User: The target is the bacterial toxin HigB-1: MALEFKDKWLEQFYEDDKRHRLIPSSIENALFRKLEILDAAQAESDLRIPPGNRFEHLEGNLKGWCSIRVNKQYRLIFQWVDGVALNTYLDPHKY

The starting nanobody, numbered sequentially along the chain, is: EVQLVESGGGVVQPGGSLRLSCVASRITFNKYAHAWYRQTPGNQRDWLATIYRRDLTDYADSVKGRFTVSRDNAKNTVYLQMNSLRPEDTALYYCRDFASDYWGQGTLVTVSS

The predicted pose of the binder on its target:
Amino acid sequence: MALEFKDKWLEQFYEDDKRHRLIPSSIENALFRKLEILDAAQAESDLRIPPGNRFEHLEGNLKGWCSIRVNKQYRLIFQWVDGVALNTYLDPHKY
Amino acid sequence: EVQLVESGGGVVQPGGSLRLSCVASRITFNKYAHAWYRQTPGNQRDWLATIYRRDLTDYADSVKGRFTVSRDNAKNTVYLQMNSLRPEDTALYYCRDFASDYWGQGTLVTVSS
Repeated sequence: MALEFKDKWLEQFYEDDKRHRLIPSSIENALFRKLEILDAAQAESDLRIPPGNRFEHLEGNLKGWCSIRVNKQYRLIFQWVDGVALNTYLDPHKY
Repeated sequence: EVQLVESGGGVVQPGGSLRLSCVASRITFNKYAHAWYRQTPGNQRDWLATIYRRDLTDYADSVKGRFTVSRDNAKNTVYLQMNSLRPEDTALYYCRDFASDYWGQGTLVTVSS
């Protein structure tokens, strides 16, 4: 499995199409597309497409972690190791 | 085994239209996203469009509004409808199934008067 989750409810959203109170309905389609990108990606270059992902290696307290944007208010945070997104979680973040 | 076969390429005048097809084996077709890329000699493949599960789509800015990706799950086929073609769209066009890291063989599109 190319995608591993920190939170069970995010896994259930992606795998089982199960809603959760922490996932606003307005972002569900975007979130699903971004999770599918993480699940399918073979290399970091895949994470830069589409460009709106704004793929980053994070700094400071999150050094060693990566992010892609879901929208202006949310991002996915994960570790990228040998083609696998690990400990993936949804982060409300102001841009 | 999983294979992808592109078709529909050809020679067309500027402003013309073509529809490309990508036929996949049944086993993996509806599990994962499919994407279209194109490549000119000496360059890396450029991403054009992706269709995701649930028919959600994304497009590169260079083709947005001119190209449309779609899917027919009954035929295990992904399409790329290309309108308002320009000479710079001349390239070898590929589809990709992300689940199996398969690429098709490519179909050539030539846009010239």

Advisor: Every structure and effect here comes from a prediction model, with no binding measurements behind it.

User: In the first round, does Y32K weaken the binder's interaction with the target?

Advisor: No, the predicted interaction tightens greatly, and this becomes the reference. In CDR1, Y32 only grazes the target's E36. K32 forms a salt bridge with the target's D39, hydrogen-bonds to its backbone and packs against D39 and A40. A long, positive side chain appears to suit this acidic spot.

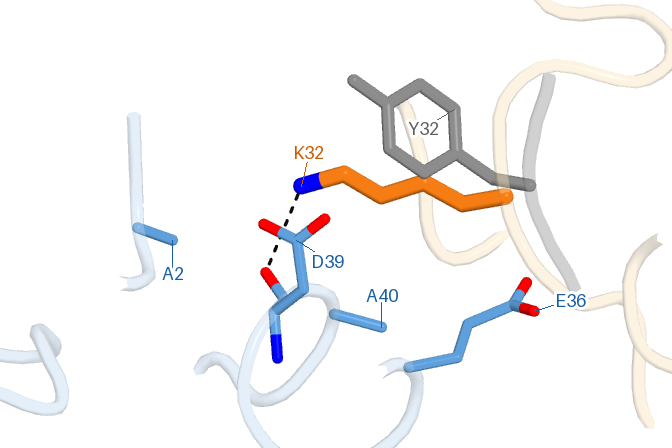
Y32K near the target's E36, D39 and A40, with the old side chain gray, the new one orange and target residues blue. The close-ups each come from a single predicted structure, whose polar contacts are dashed; the text counts only contacts that most of the models share.

User: Is Y52L an upgrade over the reference?

Advisor: No, it's a large predicted downgrade. Y52, in CDR2, lies against the target's R33, E36 and I37, and with leucine the model cannot place the binder reliably. The broad aromatic ring may be needed to cover this helical surface.

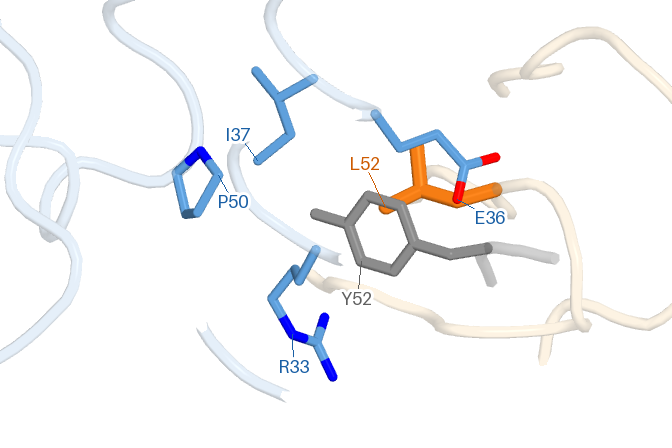
Y52L with the target's R33, E36 and I37.

User: Does the K32H variant lose affinity?

Advisor: Yes, predicted affinity is lost. Histidine gives up lysine's contacts with the target's D39 and A40 and just brushes E36, as tyrosine does. It probably lacks the reach and steady positive charge.

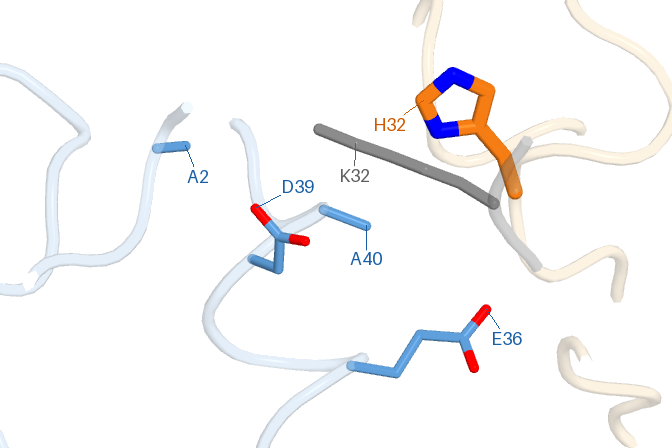
K32H with the target's E36, D39 and A40.

User: So if I introduce F98P, does binding go down?

Advisor: Yes, predicted binding drops sharply. F98, in CDR3, rests on the target's A40, whereas proline only skims A40, Q42 and D46. New contacts appear elsewhere, including a backbone hydrogen bond from the binder's A99 to the target's Q42, but the binder's K32 loses its hydrogen bond to D39 and its packing on A40. Proline may distort the loop.

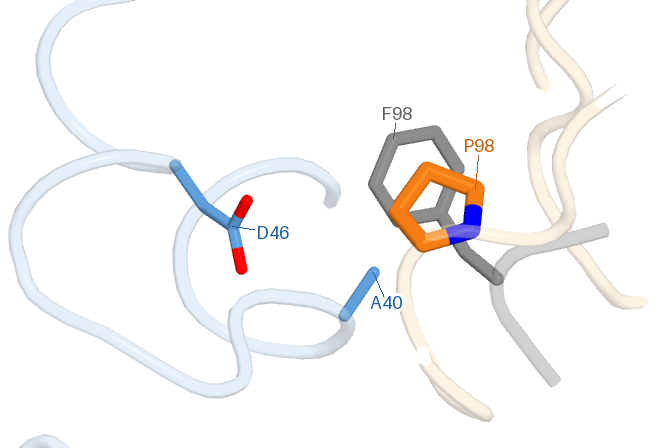
F98P with the target's A40 and D46.

User: With D58R, does the binder become less sticky toward the target?

Advisor: Yes, far less sticky in the prediction, with no dependable binding arrangement. D58, in CDR2, packs against the target's R33 and forms a salt bridge with it. Reversing the charge presumably turns attraction into repulsion.

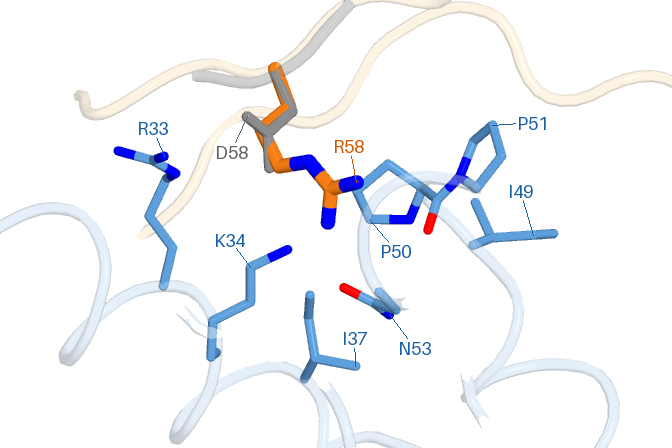
D58R laid onto the earlier design's pose, near the target's R33, I49 and P50.

User: Does R54K weaken the interaction?

Advisor: No, the modelled interaction tightens, and the mutation joins Y32K in the reference. At this CDR2 position, both residues form a salt bridge with the target's D17 and pack against its F32, so the contacts don't explain the gain.

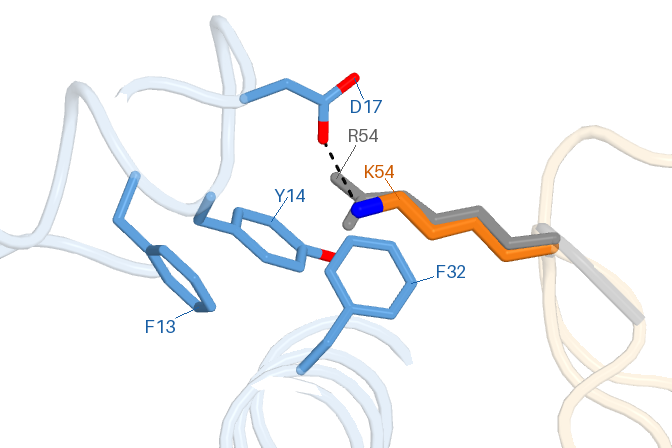
R54K with the target's D17 and F32.

User: Is A99R an upgrade?

Advisor: No, it's predicted to be a major downgrade. A99, in CDR3, has no consistent target contact in the reference. Arginine brings a backbone hydrogen bond to the target's Q42, but the binder's K32 loses its hydrogen bond to D39 and its packing on D39 and A40. The bulky, positive side chain may unsettle that lysine.

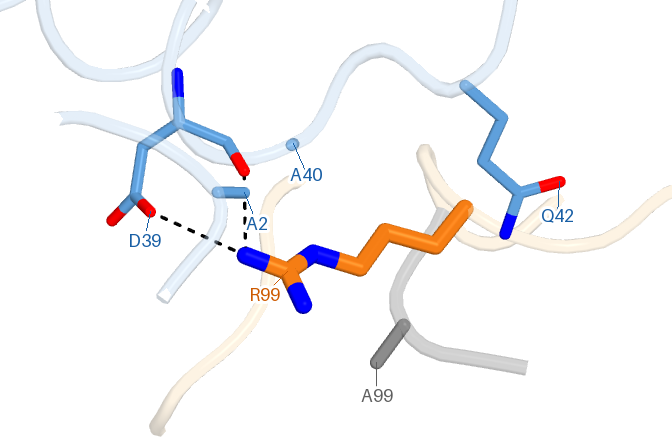
A99R near the target's D39, A40 and Q42, with the old binder laid onto the new pose.

User: Does the K54F variant lose affinity?

Advisor: Yes, much of the computed affinity is lost. Phenylalanine still touches the target's F32 but cannot form the salt bridge with D17. The binder's K32 also loses its hydrogen bond and packing around the target's D39 and A40. Hydrophobic contact alone seems insufficient at 54.

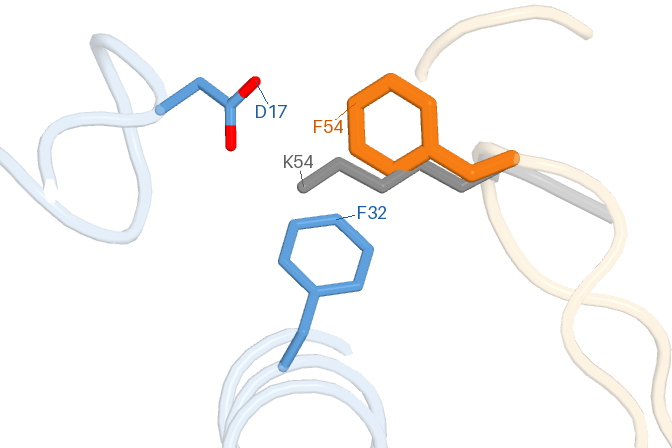
K54F with the target's D17 and F32.

User: If I introduce L56F, does binding go down?

Advisor: Yes, it's expected to drop steeply. In CDR2, leucine and phenylalanine both pack against the target's N29, F32 and R33, but the binder's R53 loses contact with F32. The larger ring may crowd the site, though the contacts reveal little about why the drop is so large.

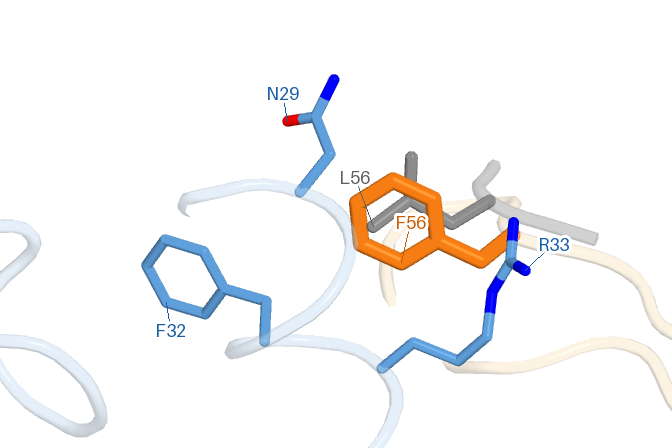
L56F with the target's N29, F32 and R33.

User: Does Y52V make the binder less sticky?

Advisor: Yes, it's predicted to be much less sticky. Valine keeps tyrosine's contacts with the target's R33 and E36 but misses I37. The binder's F98 picks up I37 and D46, while its K32 and A33 lose their hydrogen bonds to the target's D39 and E36. The smaller residue seems to let the interface shift.

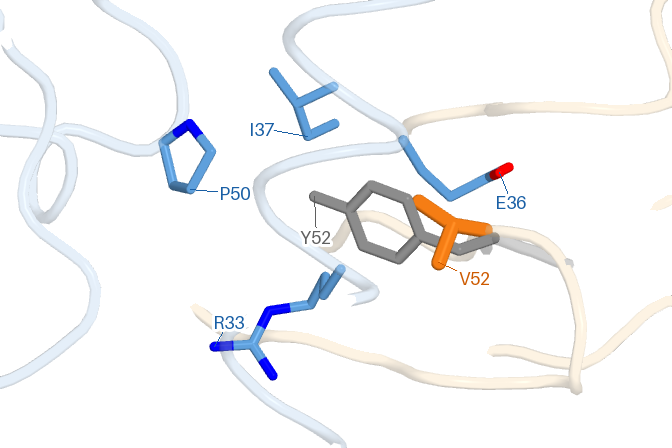
Y52V with the target's R33, E36 and I37.

User: Does F98I weaken the interaction?

Advisor: No, the predicted interaction tightens, and F98I is carried into the reference. Isoleucine keeps the packing on the target's A40, while the backbone hydrogen bond to Q42 passes from binder position 98 to A99. The binder's A99 also gains packing on A40, and its A33 on E36. A more compact hydrophobic side chain may let the loops settle closer.

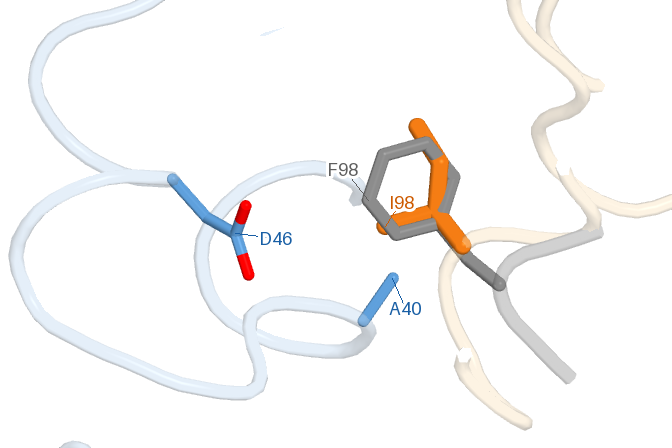
F98I with the target's A40 and D46.

User: Is Y52A an upgrade on that reference?

Advisor: No, it's a severe computed downgrade, and the binder's placement becomes uncertain. A lone methyl group probably leaves a gap where tyrosine covers the target's R33, E36 and I37.

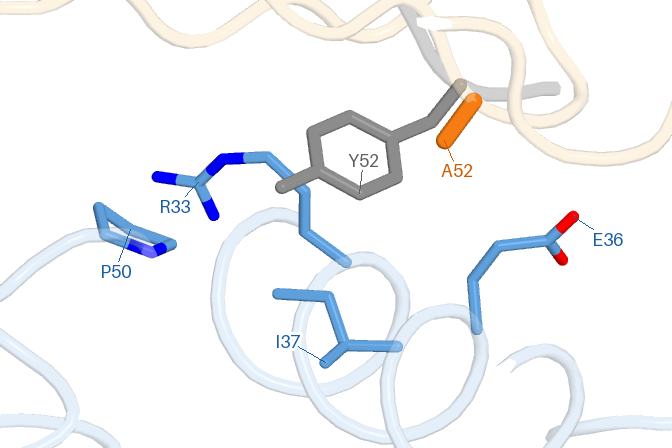
Y52A with the target's R33, E36 and I37.

User: Does the A99S variant lose affinity?

Advisor: No, predicted affinity is about preserved, and the reference keeps alanine. Serine makes the same contact with the target's A40 and the same backbone hydrogen bond to Q42. Either small residue seems to fit.

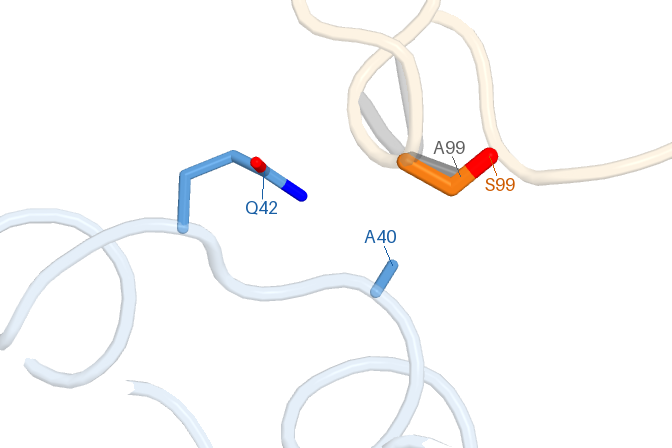
A99S with the target's A40 and Q42.

User: And if I introduce Y52M, does binding go down?

Advisor: Yes, modelled binding falls heavily, and no trustworthy arrangement emerges. Methionine is long and hydrophobic, but its flexible chain apparently cannot replace a flat ring against the target's R33, E36 and I37.

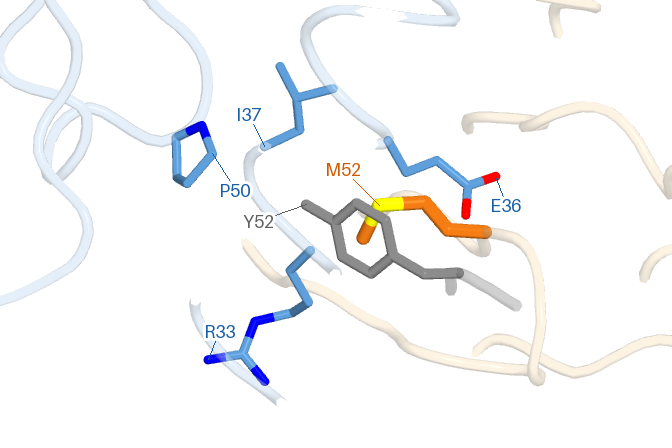
Y52M with the target's R33, E36 and I37.

User: With L56V, is the binder less sticky?

Advisor: Yes, far less so in the model. Valine keeps the target's F32 and R33 but no longer reaches N29. The binder's A33 also loses its hydrogen bond and packing with E36, and its A99 loses contact with A40. Since phenylalanine fares poorly too, the site seems to favor leucine's size and shape.

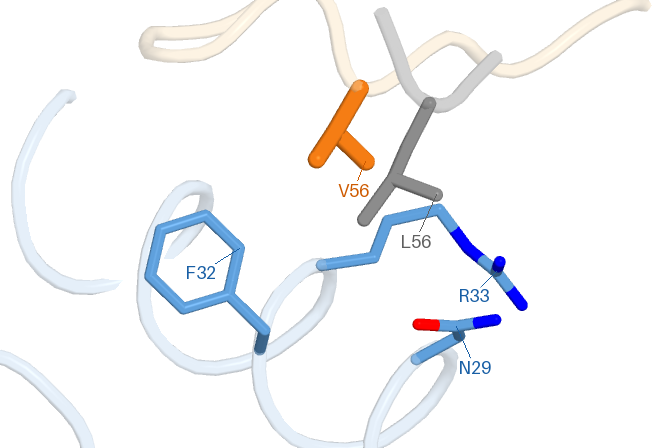
L56V with the target's N29, F32 and R33.

User: Does Y52L weaken the interaction now that the reference includes R54K and F98I?

Advisor: Yes, it again weakens the predicted interaction greatly. With tyrosine's ring gone from the target's R33, E36 and I37, the model still cannot position the binder with confidence. The gains elsewhere don't compensate.

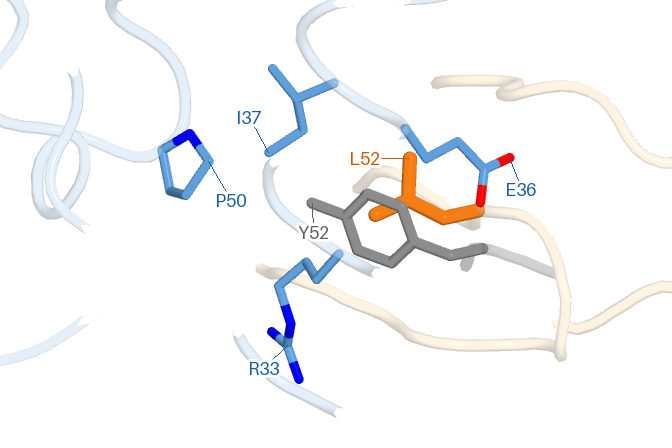
Y52L with the target's R33, E36 and I37.

User: Is K54P an upgrade?

Advisor: No, it's a large predicted downgrade that leaves the binding arrangement unresolved. Lysine pairs with the target's D17 and packs against F32. Proline removes the charge and may also bend CDR2 out of shape.

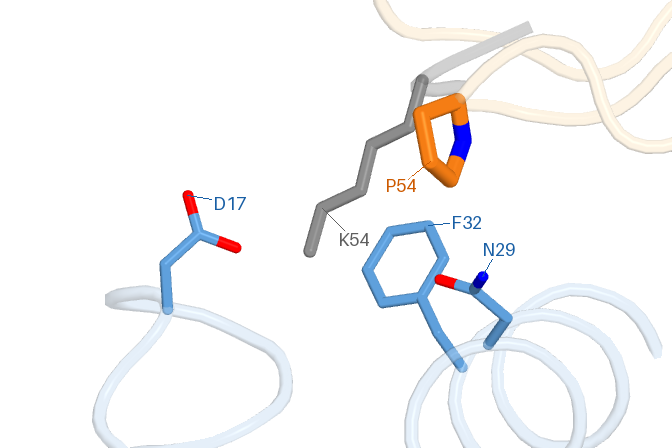
K54P with the target's D17, N29 and F32.

User: Does the R53D variant lose affinity?

Advisor: No, computed affinity is roughly preserved, and the reference stays. In CDR2, aspartate gives up arginine's hydrogen bond to the target's Y14 and its salt bridge and packing with E36. The binder's A33 also loses packing on E36. Contact with the target's F32 and the backbone hydrogen bond to E36 remain, which suggests these may matter more than the charge.

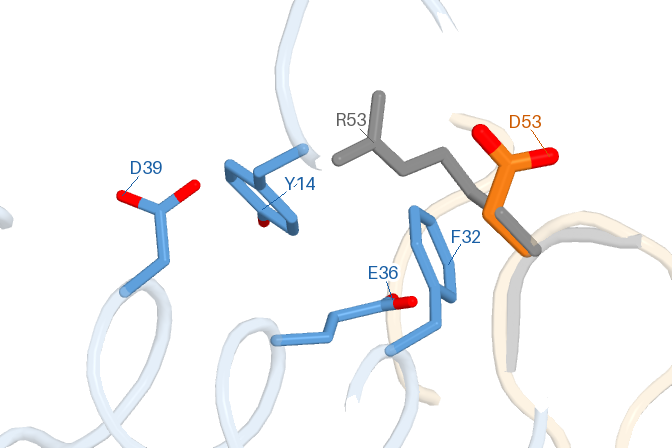
R53D with the target's Y14, F32 and E36.

User: Which design is best overall?

Advisor: The one carrying Y32K, R54K and F98I, which has a confidently modelled interface and is predicted to bind far better than the start: EVQLVESGGGVVQPGGSLRLSCVASRITFNKKAHAWYRQTPGNQRDWLATIYRKDLTDYADSVKGRFTVSRDNAKNTVYLQMNSLRPEDTALYYCRDIASDYWGQGTLVTVSS

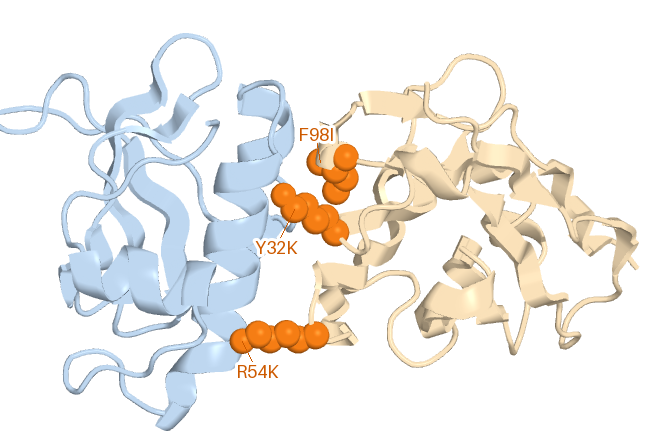
The final complex, with the target pale blue, the binder pale orange and the side chains that differ from the start as orange spheres.

User: What does this target want from a binder?

Advisor: The predictions favor a hydrophobic center with matched charges around it. On the binder, that means tyrosine at 52 against the target's R33, E36 and I37, leucine at 56 against N29, F32 and R33, and isoleucine at 98 on A40. The favored charges are lysine at 32 for the target's D39, lysine at 54 for D17, and aspartate at 58 for R33.

Binder position 99 does best small, as alanine or serine, while 53 tolerates a charge reversal. The binder's W47 packs against the target's I49, P50 and P51, its R96 pairs with D46, and its A33 backbone bonds to E36, though no round varies these three.

The predictions argue against aliphatic replacements for the binder's Y52, a larger or smaller residue at 56, proline at 54 or 98, and arginine at 58 or 99. They also disfavor removing the positive charge at 32 or 54, and mutations elsewhere that loosen the hold of the binder's K32 on the target's D39 and A40.